Scientist: The target is a Streptomyces phosphoribosyltransferase: MMVFTCRTAAGRCLAQQVAALPRWTACRTPRAVFGIARGGVPVAAEVAHLLGAPLDIVVVRKVTAPGNPGLTVGAMAEDGTLVCTGAFLRRFAADSPRLPELARETESWLARQAHLLRGRHEALGIRGGDVVLVDDAACTGASAHAALKVLRHRGAASLVLALPGGSPEALGRLRPSVDEIVCLEALDTALDSWYVDQNPVSDREIVSLLETHRTAVGR

The starting design is a 66-residue minibinder: MSELERRIKRAEKLIRELWRTNNLREIVLEVDNDEEKKKYYDHLKEKGLGAVIREDSGEVVVKPKN

Folding the sequences together gives this model.
Amino acid sequence: MMVFTCRTAAGRCLAQQVAALPRWTACRTPRAVFGIARGGVPVAAEVAHLLGAPLDIVVVRKVTAPGNPGLTVGAMAEDGTLVCTGAFLRRFAADSPRLPELARETESWLARQAHLLRGRHEALGIRGGDVVLVDDAACTGASAHAALKVLRHRGAASLVLALPGGSPEALGRLRPSVDEIVCLEALDTALDSWYVDQNPVSDREIVSLLETHRTAVGR
Amino acid sequence: MSELERRIKRAEKLIRELWRTNNLREIVLEVDNDEEKKKYYDHLKEKGLGAVIREDSGEVVVKPKN
């Protein structure tokens, strides 16, 4: 059984493991903790709080095949990075004329979503810094992959990926892109959900968490 | 032509359409097999699509040509 009560509870457990990493010293602390919007943000907030680091977000949207919303073909991030999965490369040909339109719509949605969630605040500067990226789960890993590219493009010197749960396949795929992975539980592909509380994370919740955690506590 | 060659040609066609109609920063291809990665890279590079293999991850990435 690899099920958490809610994202906040998982985040508290995850935060303890991230804080315990030997990489953190008096002279080396995380510049920021990023949550992948949406579900990753409440988890990341708990991590940011314990580490005394500011919280920010990365906005990513999964891309599904036109006419088949159950098939994830990739993920697009707010900076214009598009990740195409192996499943996409093997299977997707017949709907290629529609994918560029879907990508354009996704680009527009990402820009609006990033603006809505951050408001007037700029994304945190992270050049040369150590950064923690948090999501609430990683099944295919495409969203995390796209988000890691965003942070690398912004100049992160090192990246820690922290997850309450991840599939072994996703973790294996992501490992070359990060300096360290903290994962509490291996995803059992037989499980339909990792959280008892399945309520969606609202825009208001994300905005409130960013306001609460924008500046480091105890730093 | 082989199944892999068909996939690579479909990827090329899609990448050309994406560059023409969108403002993407880069396209990352999650190809897990090293031999297939090299074939994707060789083809896309030959076609002038700005393909690179990232040293740290081994990923095939396509960037804008401008």

Where does it sit?

Colleague: All structures and outcomes here come from computation, with nothing measured at the bench. The binder's first strand pairs with the target's backbone at Leu82 and Cys84, while its first helix lies against target Phe88, Leu99 and Pro100. Binder glutamates reach the target's His145, Lys149, His153 and Arg173. Throughout, residues numbered above 66 are the target's, and the others are the binder's.

Scientist: What happens with Leu18 to His and Glu30 to Ser?

Colleague: Predicted binding is much weaker. Glu30, on the first strand, lies against target Val83 and Thr85, hydrogen-bonds to His145 and forms a salt bridge with Arg173. Serine keeps only the backbone bonds. Its short reach is a likely cause, though His18, which adds a contact with Ala103 from the first helix, may share the blame.

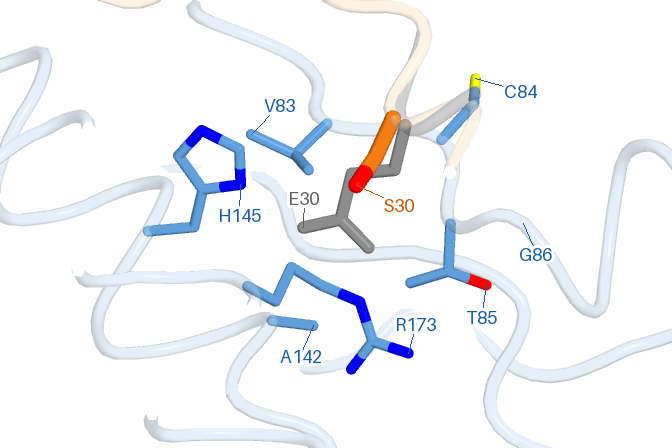
Glu30 to Ser, with the old side chain gray, the new one orange, and target residues including His145 and Arg173 blue. These views use one predicted model apiece and draw its polar contacts as dashes; the discussion ignores those that don't recur across predictions.

Scientist: And Ile15 to Val with Arg54 to His?

Colleague: Predicted binding is essentially unchanged. Position 15 has no lasting contact with the target in either form. On the second strand, histidine removes a positive charge beside target Lys149, which might ease repulsion, but the pair shows no benefit.

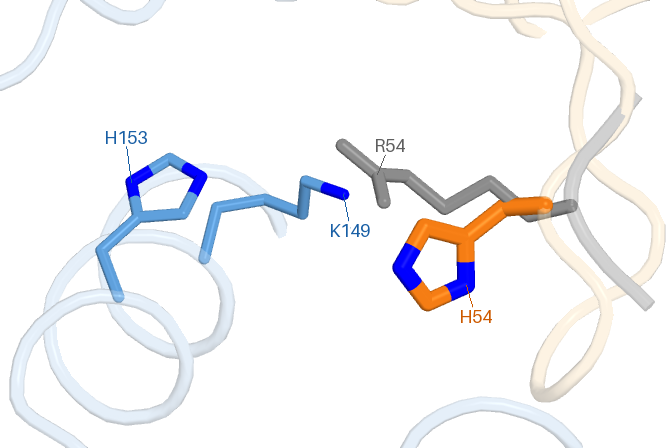
Arg54 to His, with target Lys149 and His153.

Scientist: What about Glu3 to Tyr and Val31 to Ile?

Colleague: They are expected neither to help nor to hurt. Position 3 stays off the interface. In the loop after the first strand, the larger isoleucine rests against target Leu89, which valine only grazes, but that apparently adds little.

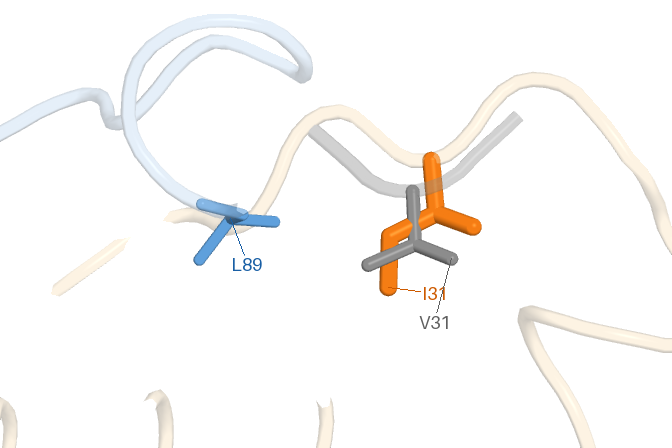
Val31 to Ile, with target Leu89.

Scientist: How does Glu26 to Lys fare with Tyr40 to Val?

Colleague: This mutant is a far poorer predicted binder. Lys26 maintains the strand pairing but loses glutamate's hydrogen bond to target His153, and a positive charge may be unwelcome near Lys149. In the second helix, Val40 gives up a faint contact with target Leu89, and binder Leu29 loses that leucine too. Either change could contribute.

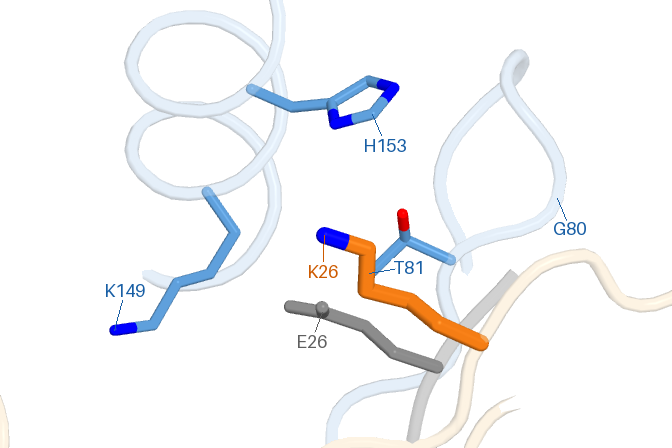
Glu26 to Lys, with target Gly80, Thr81, Lys149 and His153.

Scientist: What comes of Trp19 to Phe and Asp56 to Glu?

Colleague: Predicted binding is stronger, and this mutant becomes the parent sequence, the one further changes build on. Direct contacts don't explain it: position 19 in the first helix has no steady partner, and either acid at 56 on the second strand just brushes target Pro176. Elsewhere, binder Arg10 reaches Ala94, while Asn22 meets Ala103 and hydrogen-bonds to the Arg104 backbone. The helix may settle differently, but neither change can be credited alone.

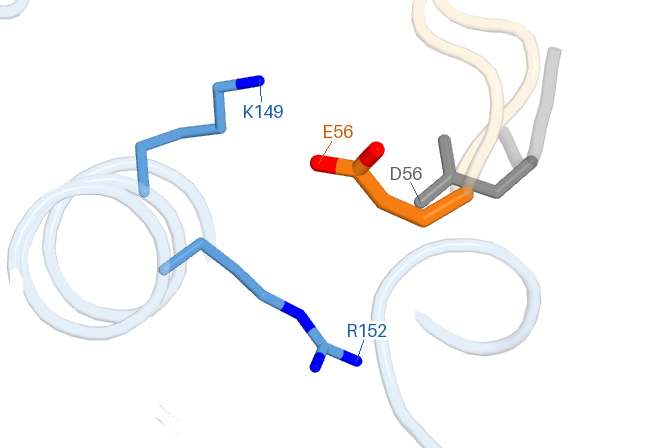
Asp56 to Glu, with target Lys149 and Arg152.

Scientist: From there, what do Glu26 to Tyr and Glu56 to Leu do?

Colleague: They are expected to reduce affinity. Tyrosine still leans on target His153, but lacks the hydrogen bond to it and the Lys149 salt bridge that Glu26 makes in the parent sequence. Leu56 has no stable contact, and binder Arg25 loses its bridge to Asp79. Removing two acids near a basic patch may be the cost.

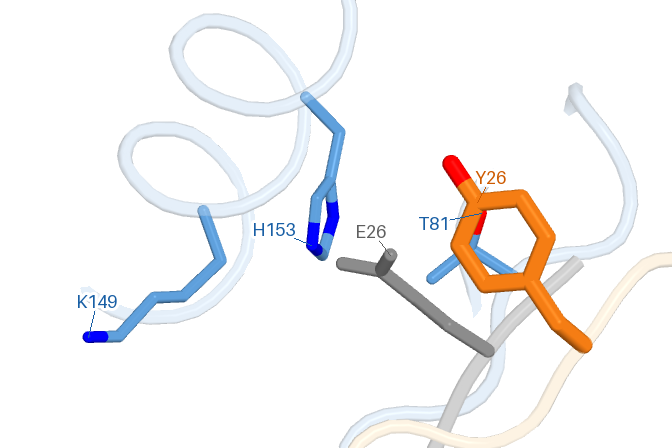
Glu26 to Tyr, with target Thr81, Lys149 and His153.

Scientist: And Glu26 to Asn alongside Ile27 to Tyr?

Colleague: Predicted binding is greatly reduced. In the parent sequence, these strand neighbors engage target His153 and Leu82, respectively. The mutant cannot be placed reliably on the target, so there are no new contacts to explain the result.

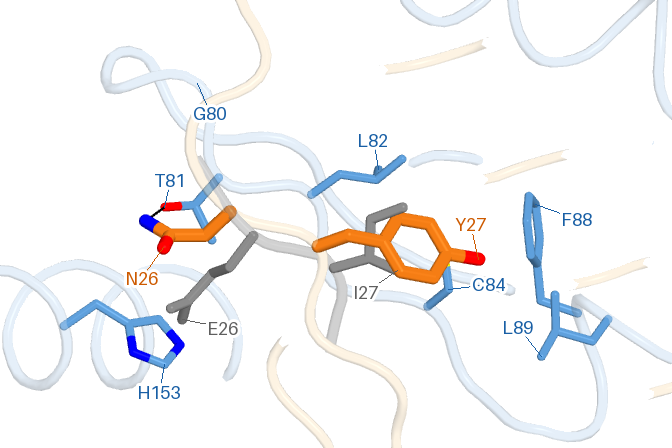
Glu26 to Asn and Ile27 to Tyr, with target residues including Leu82, Phe88 and His153.

Scientist: What about Leu29 to Phe with Glu30 to Phe?

Colleague: That gives a poorer predicted binder. Phe29 keeps leucine's contacts with target Cys84 and Leu89. Phe30 lies against Arg173, but loses the salt bridge, the His145 hydrogen bond and the contacts with Val83, Thr85 and Gly86, suggesting that the ring fits this spot poorly.

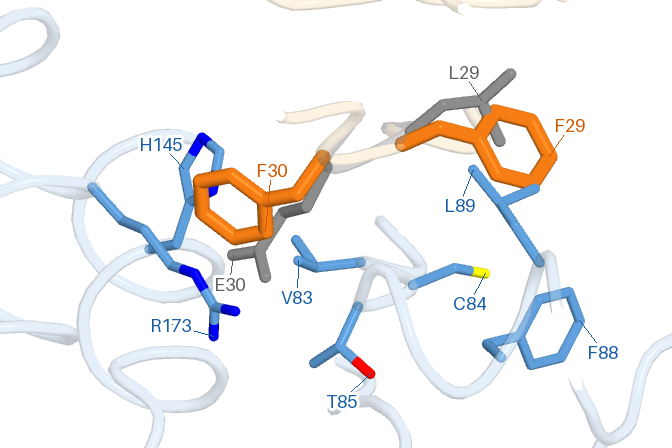
Leu29 to Phe and Glu30 to Phe, with target residues including Cys84, Leu89, His145 and Arg173.

Scientist: How do Glu17 to Leu and Arg54 to Leu compare?

Colleague: Predicted binding stays about level. Leu17 touches target Pro100 as glutamate does, though its helix neighbors Leu14 and Leu18 lose that contact. Leu54 removes the positive charge near Lys149, again with no net gain.

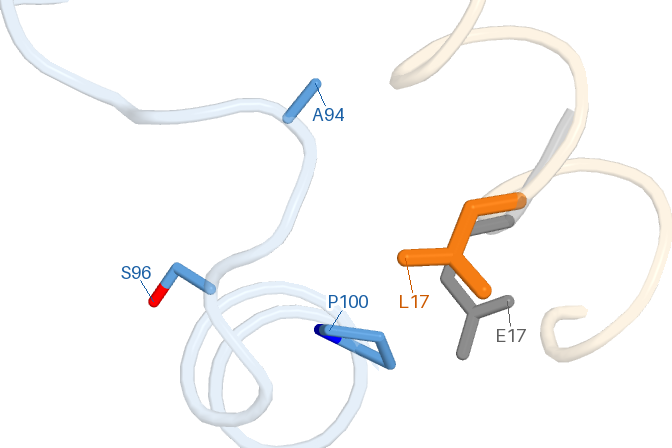
Glu17 to Leu, with target Ala94, Ser96 and Pro100.

Scientist: And Glu30 to Val with Tyr40 to Leu?

Colleague: There is little difference in predicted binding. Val30 loses the polar links to target His145 and Arg173, but retains the Cys84 backbone bond and contact with Thr85. Leu40 meets Leu89, as tyrosine does in the parent sequence. Valine's preference for strands may compensate, as may a salt bridge gained between binder Asp32 and Arg173.

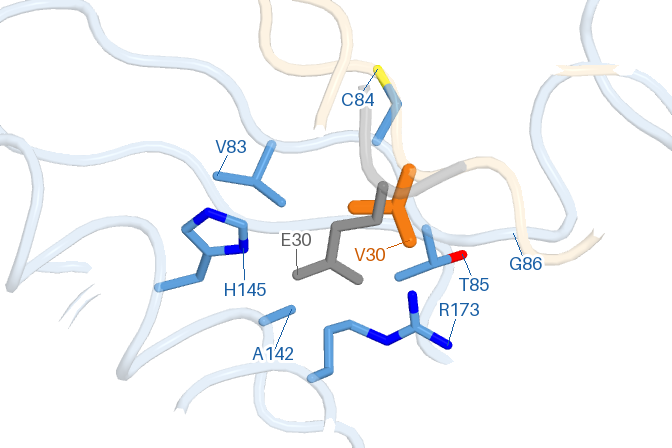
Glu30 to Val, with target residues including Cys84, Thr85, His145 and Arg173.

Scientist: What follows from Asn22 to Ser and Ser57 to Gln?

Colleague: The mutant is a comparable predicted binder. Ser22 gives up hydrogen bonds to the target backbone at Pro100 and Arg104, and Gln57 only skims Pro176. New backbone bonds, from binder Leu24 to target Glu107 and from Glu26 to Gly80, may offset these loop losses.

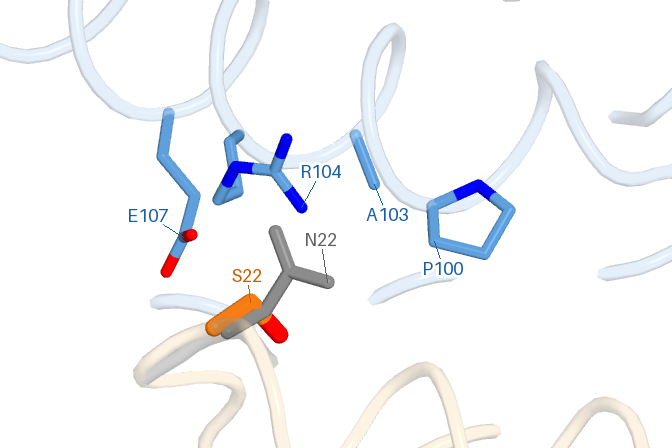
Asn22 to Ser, with target Pro100, Ala103, Arg104 and Glu107.

Scientist: What about Arg25 to Tyr and Ser57 to Pro?

Colleague: Together they are expected to enhance affinity, and both join the parent sequence. Tyr25, just before the first strand, gives up arginine's salt bridge to target Asp79 and hydrogen bond to His153, but still lies against Gly80 and His153. Pro57 stays on Pro176, while the backbones of binder Val31 and Gly58 gain hydrogen bonds to Arg173. Proline may hold its loop in a useful shape, though the two effects can't be separated.

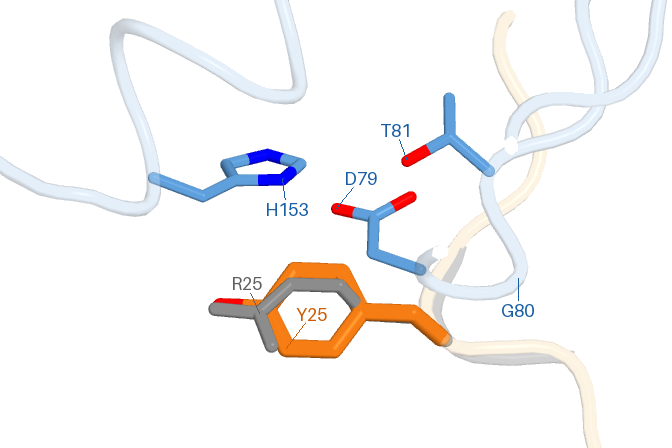
Arg25 to Tyr, with target Asp79, Gly80, Thr81 and His153.

Scientist: On that background, how do Glu26 to Gln and Glu59 to Ser fare?

Colleague: Predicted binding is about the same. Gln26 trades the hydrogen bond to target His153 for one to Thr81, and adds backbone pairing with Gly80. On the third strand, Ser59 loses the links to His145 and Lys149. Neither charge seems essential in this combination.

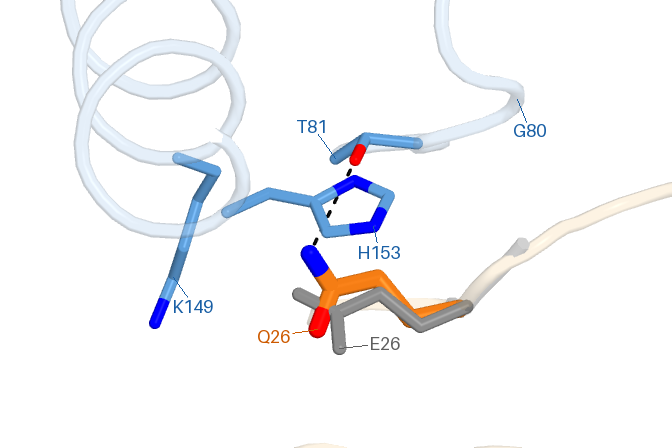
Glu26 to Gln, with target Gly80, Thr81, Lys149 and His153.

Scientist: And Ala11 to Tyr with Glu56 to Asp?

Colleague: The pair is expected to hurt. From the first helix, Tyr11 reaches target Ala93 and hydrogen-bonds to the backbone of Leu89, which alanine hardly touches. However, the shorter Asp56 loses the Lys149 salt bridge that Glu56 now makes, and the backbone bonds to Arg173 disappear. Those losses may outweigh the new contacts.

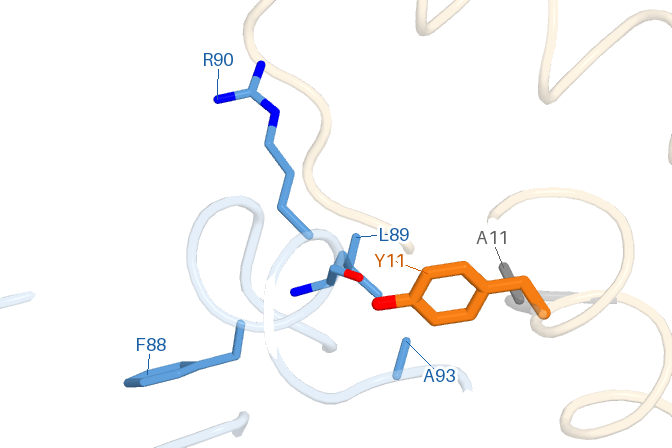
Ala11 to Tyr, with target Phe88, Leu89, Arg90 and Ala93.

Scientist: What happens with Val31 to Trp and Glu59 to Trp?

Colleague: Predicted binding is far weaker. Trp31 meets target Leu89 but loses the backbone bond to Arg173. Trp59 rests on His145 and Pro176 without glutamate's hydrogen bond or salt bridge. Since the Ser59 mutant tolerates losing those, added bulk at one or both positions is the likelier problem.

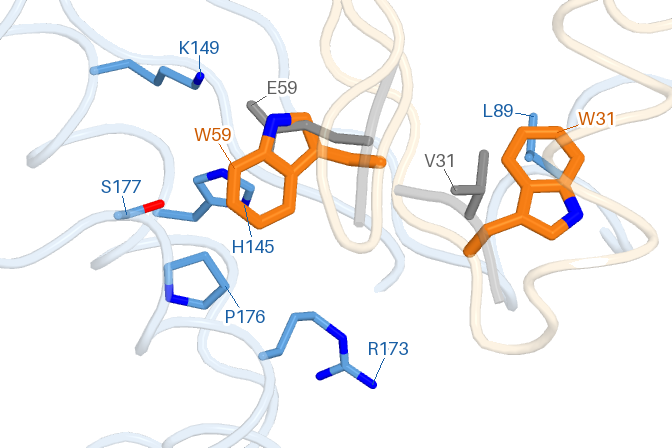
Val31 to Trp and Glu59 to Trp, with target residues including Leu89, His145, Arg173 and Pro176.

Scientist: How about Asn23 to Leu with Glu30 to Lys?

Colleague: They are expected to reduce affinity. In its loop, Leu23 touches target Arg104 and Glu107 but loses the backbone hydrogen bond to Glu107. Lys30 still reaches Thr85 and His145, without the His145 hydrogen bond or Arg173 salt bridge. Unlike neutral valine, it brings a positive charge that Arg173 may repel.

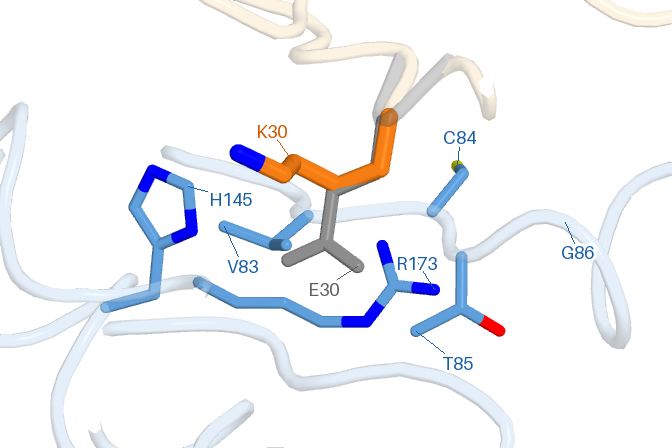
Glu30 to Lys, with target residues including Thr85, His145 and Arg173.

Scientist: And Pro57 to Met with Val61 to Tyr?

Colleague: This is a much poorer predicted binder. Met57 contacts target Ser177 instead of Pro176, and binder Val31 and Gly58 lose their backbone bonds to Arg173, consistent with a rearranged loop. Either residue at 61 only grazes Lys149, so any effect of tyrosine on that third strand may be indirect.

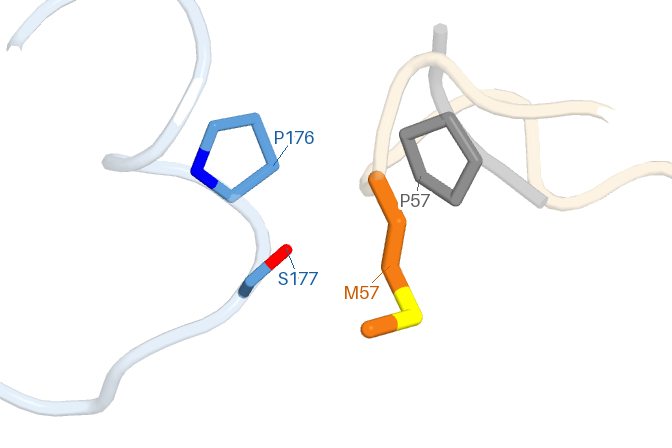
Pro57 to Met, with target Pro176 and Ser177.

Scientist: Which design comes out best overall?

Colleague: The best predicted binder carries Trp19 to Phe, Arg25 to Tyr, Asp56 to Glu and Ser57 to Pro, and its interface is modelled with confidence: MSELERRIKRAEKLIRELFRTNNLYEIVLEVDNDEEKKKYYDHLKEKGLGAVIREEPGEVVVKPKN

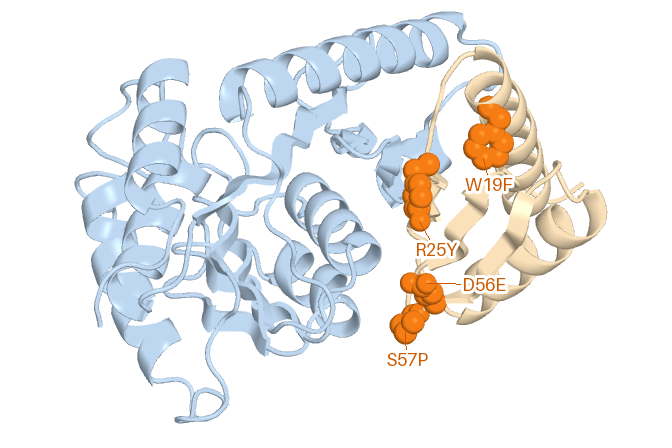
The final complex, with the target pale blue, the binder pale orange and side chains that differ from the start as orange spheres.

Scientist: So what does this target want from a binder?

Colleague: The predictions favor a strand, binder positions 26 to 30, paired with target Leu82 and Cys84. Beside it, hydrophobic Leu14, Leu18 and Leu29 cover the target surface around Phe88, Leu89 and Pro100.

Toward the target's histidines and basic residues, they favor glutamate at 26, 30, 56 and 59, although Gln26, Val30 and Ser59 are tolerated in particular combinations. Phe19 with Glu56, and Tyr25 with Pro57, are favored as pairs, the latter with binder loop backbones bonding to Arg173.

Because every change has a partner, the cautions are inferences. The predictions argue against lysine or aromatic rings at 26 and 30, serine at 30, Asn26 with Tyr27, tryptophans at 31 and 59, and Met57 with Tyr61. They favor preserving the strand pairing and the hydrogen bonds around Arg173 over adding bulk for extra contact.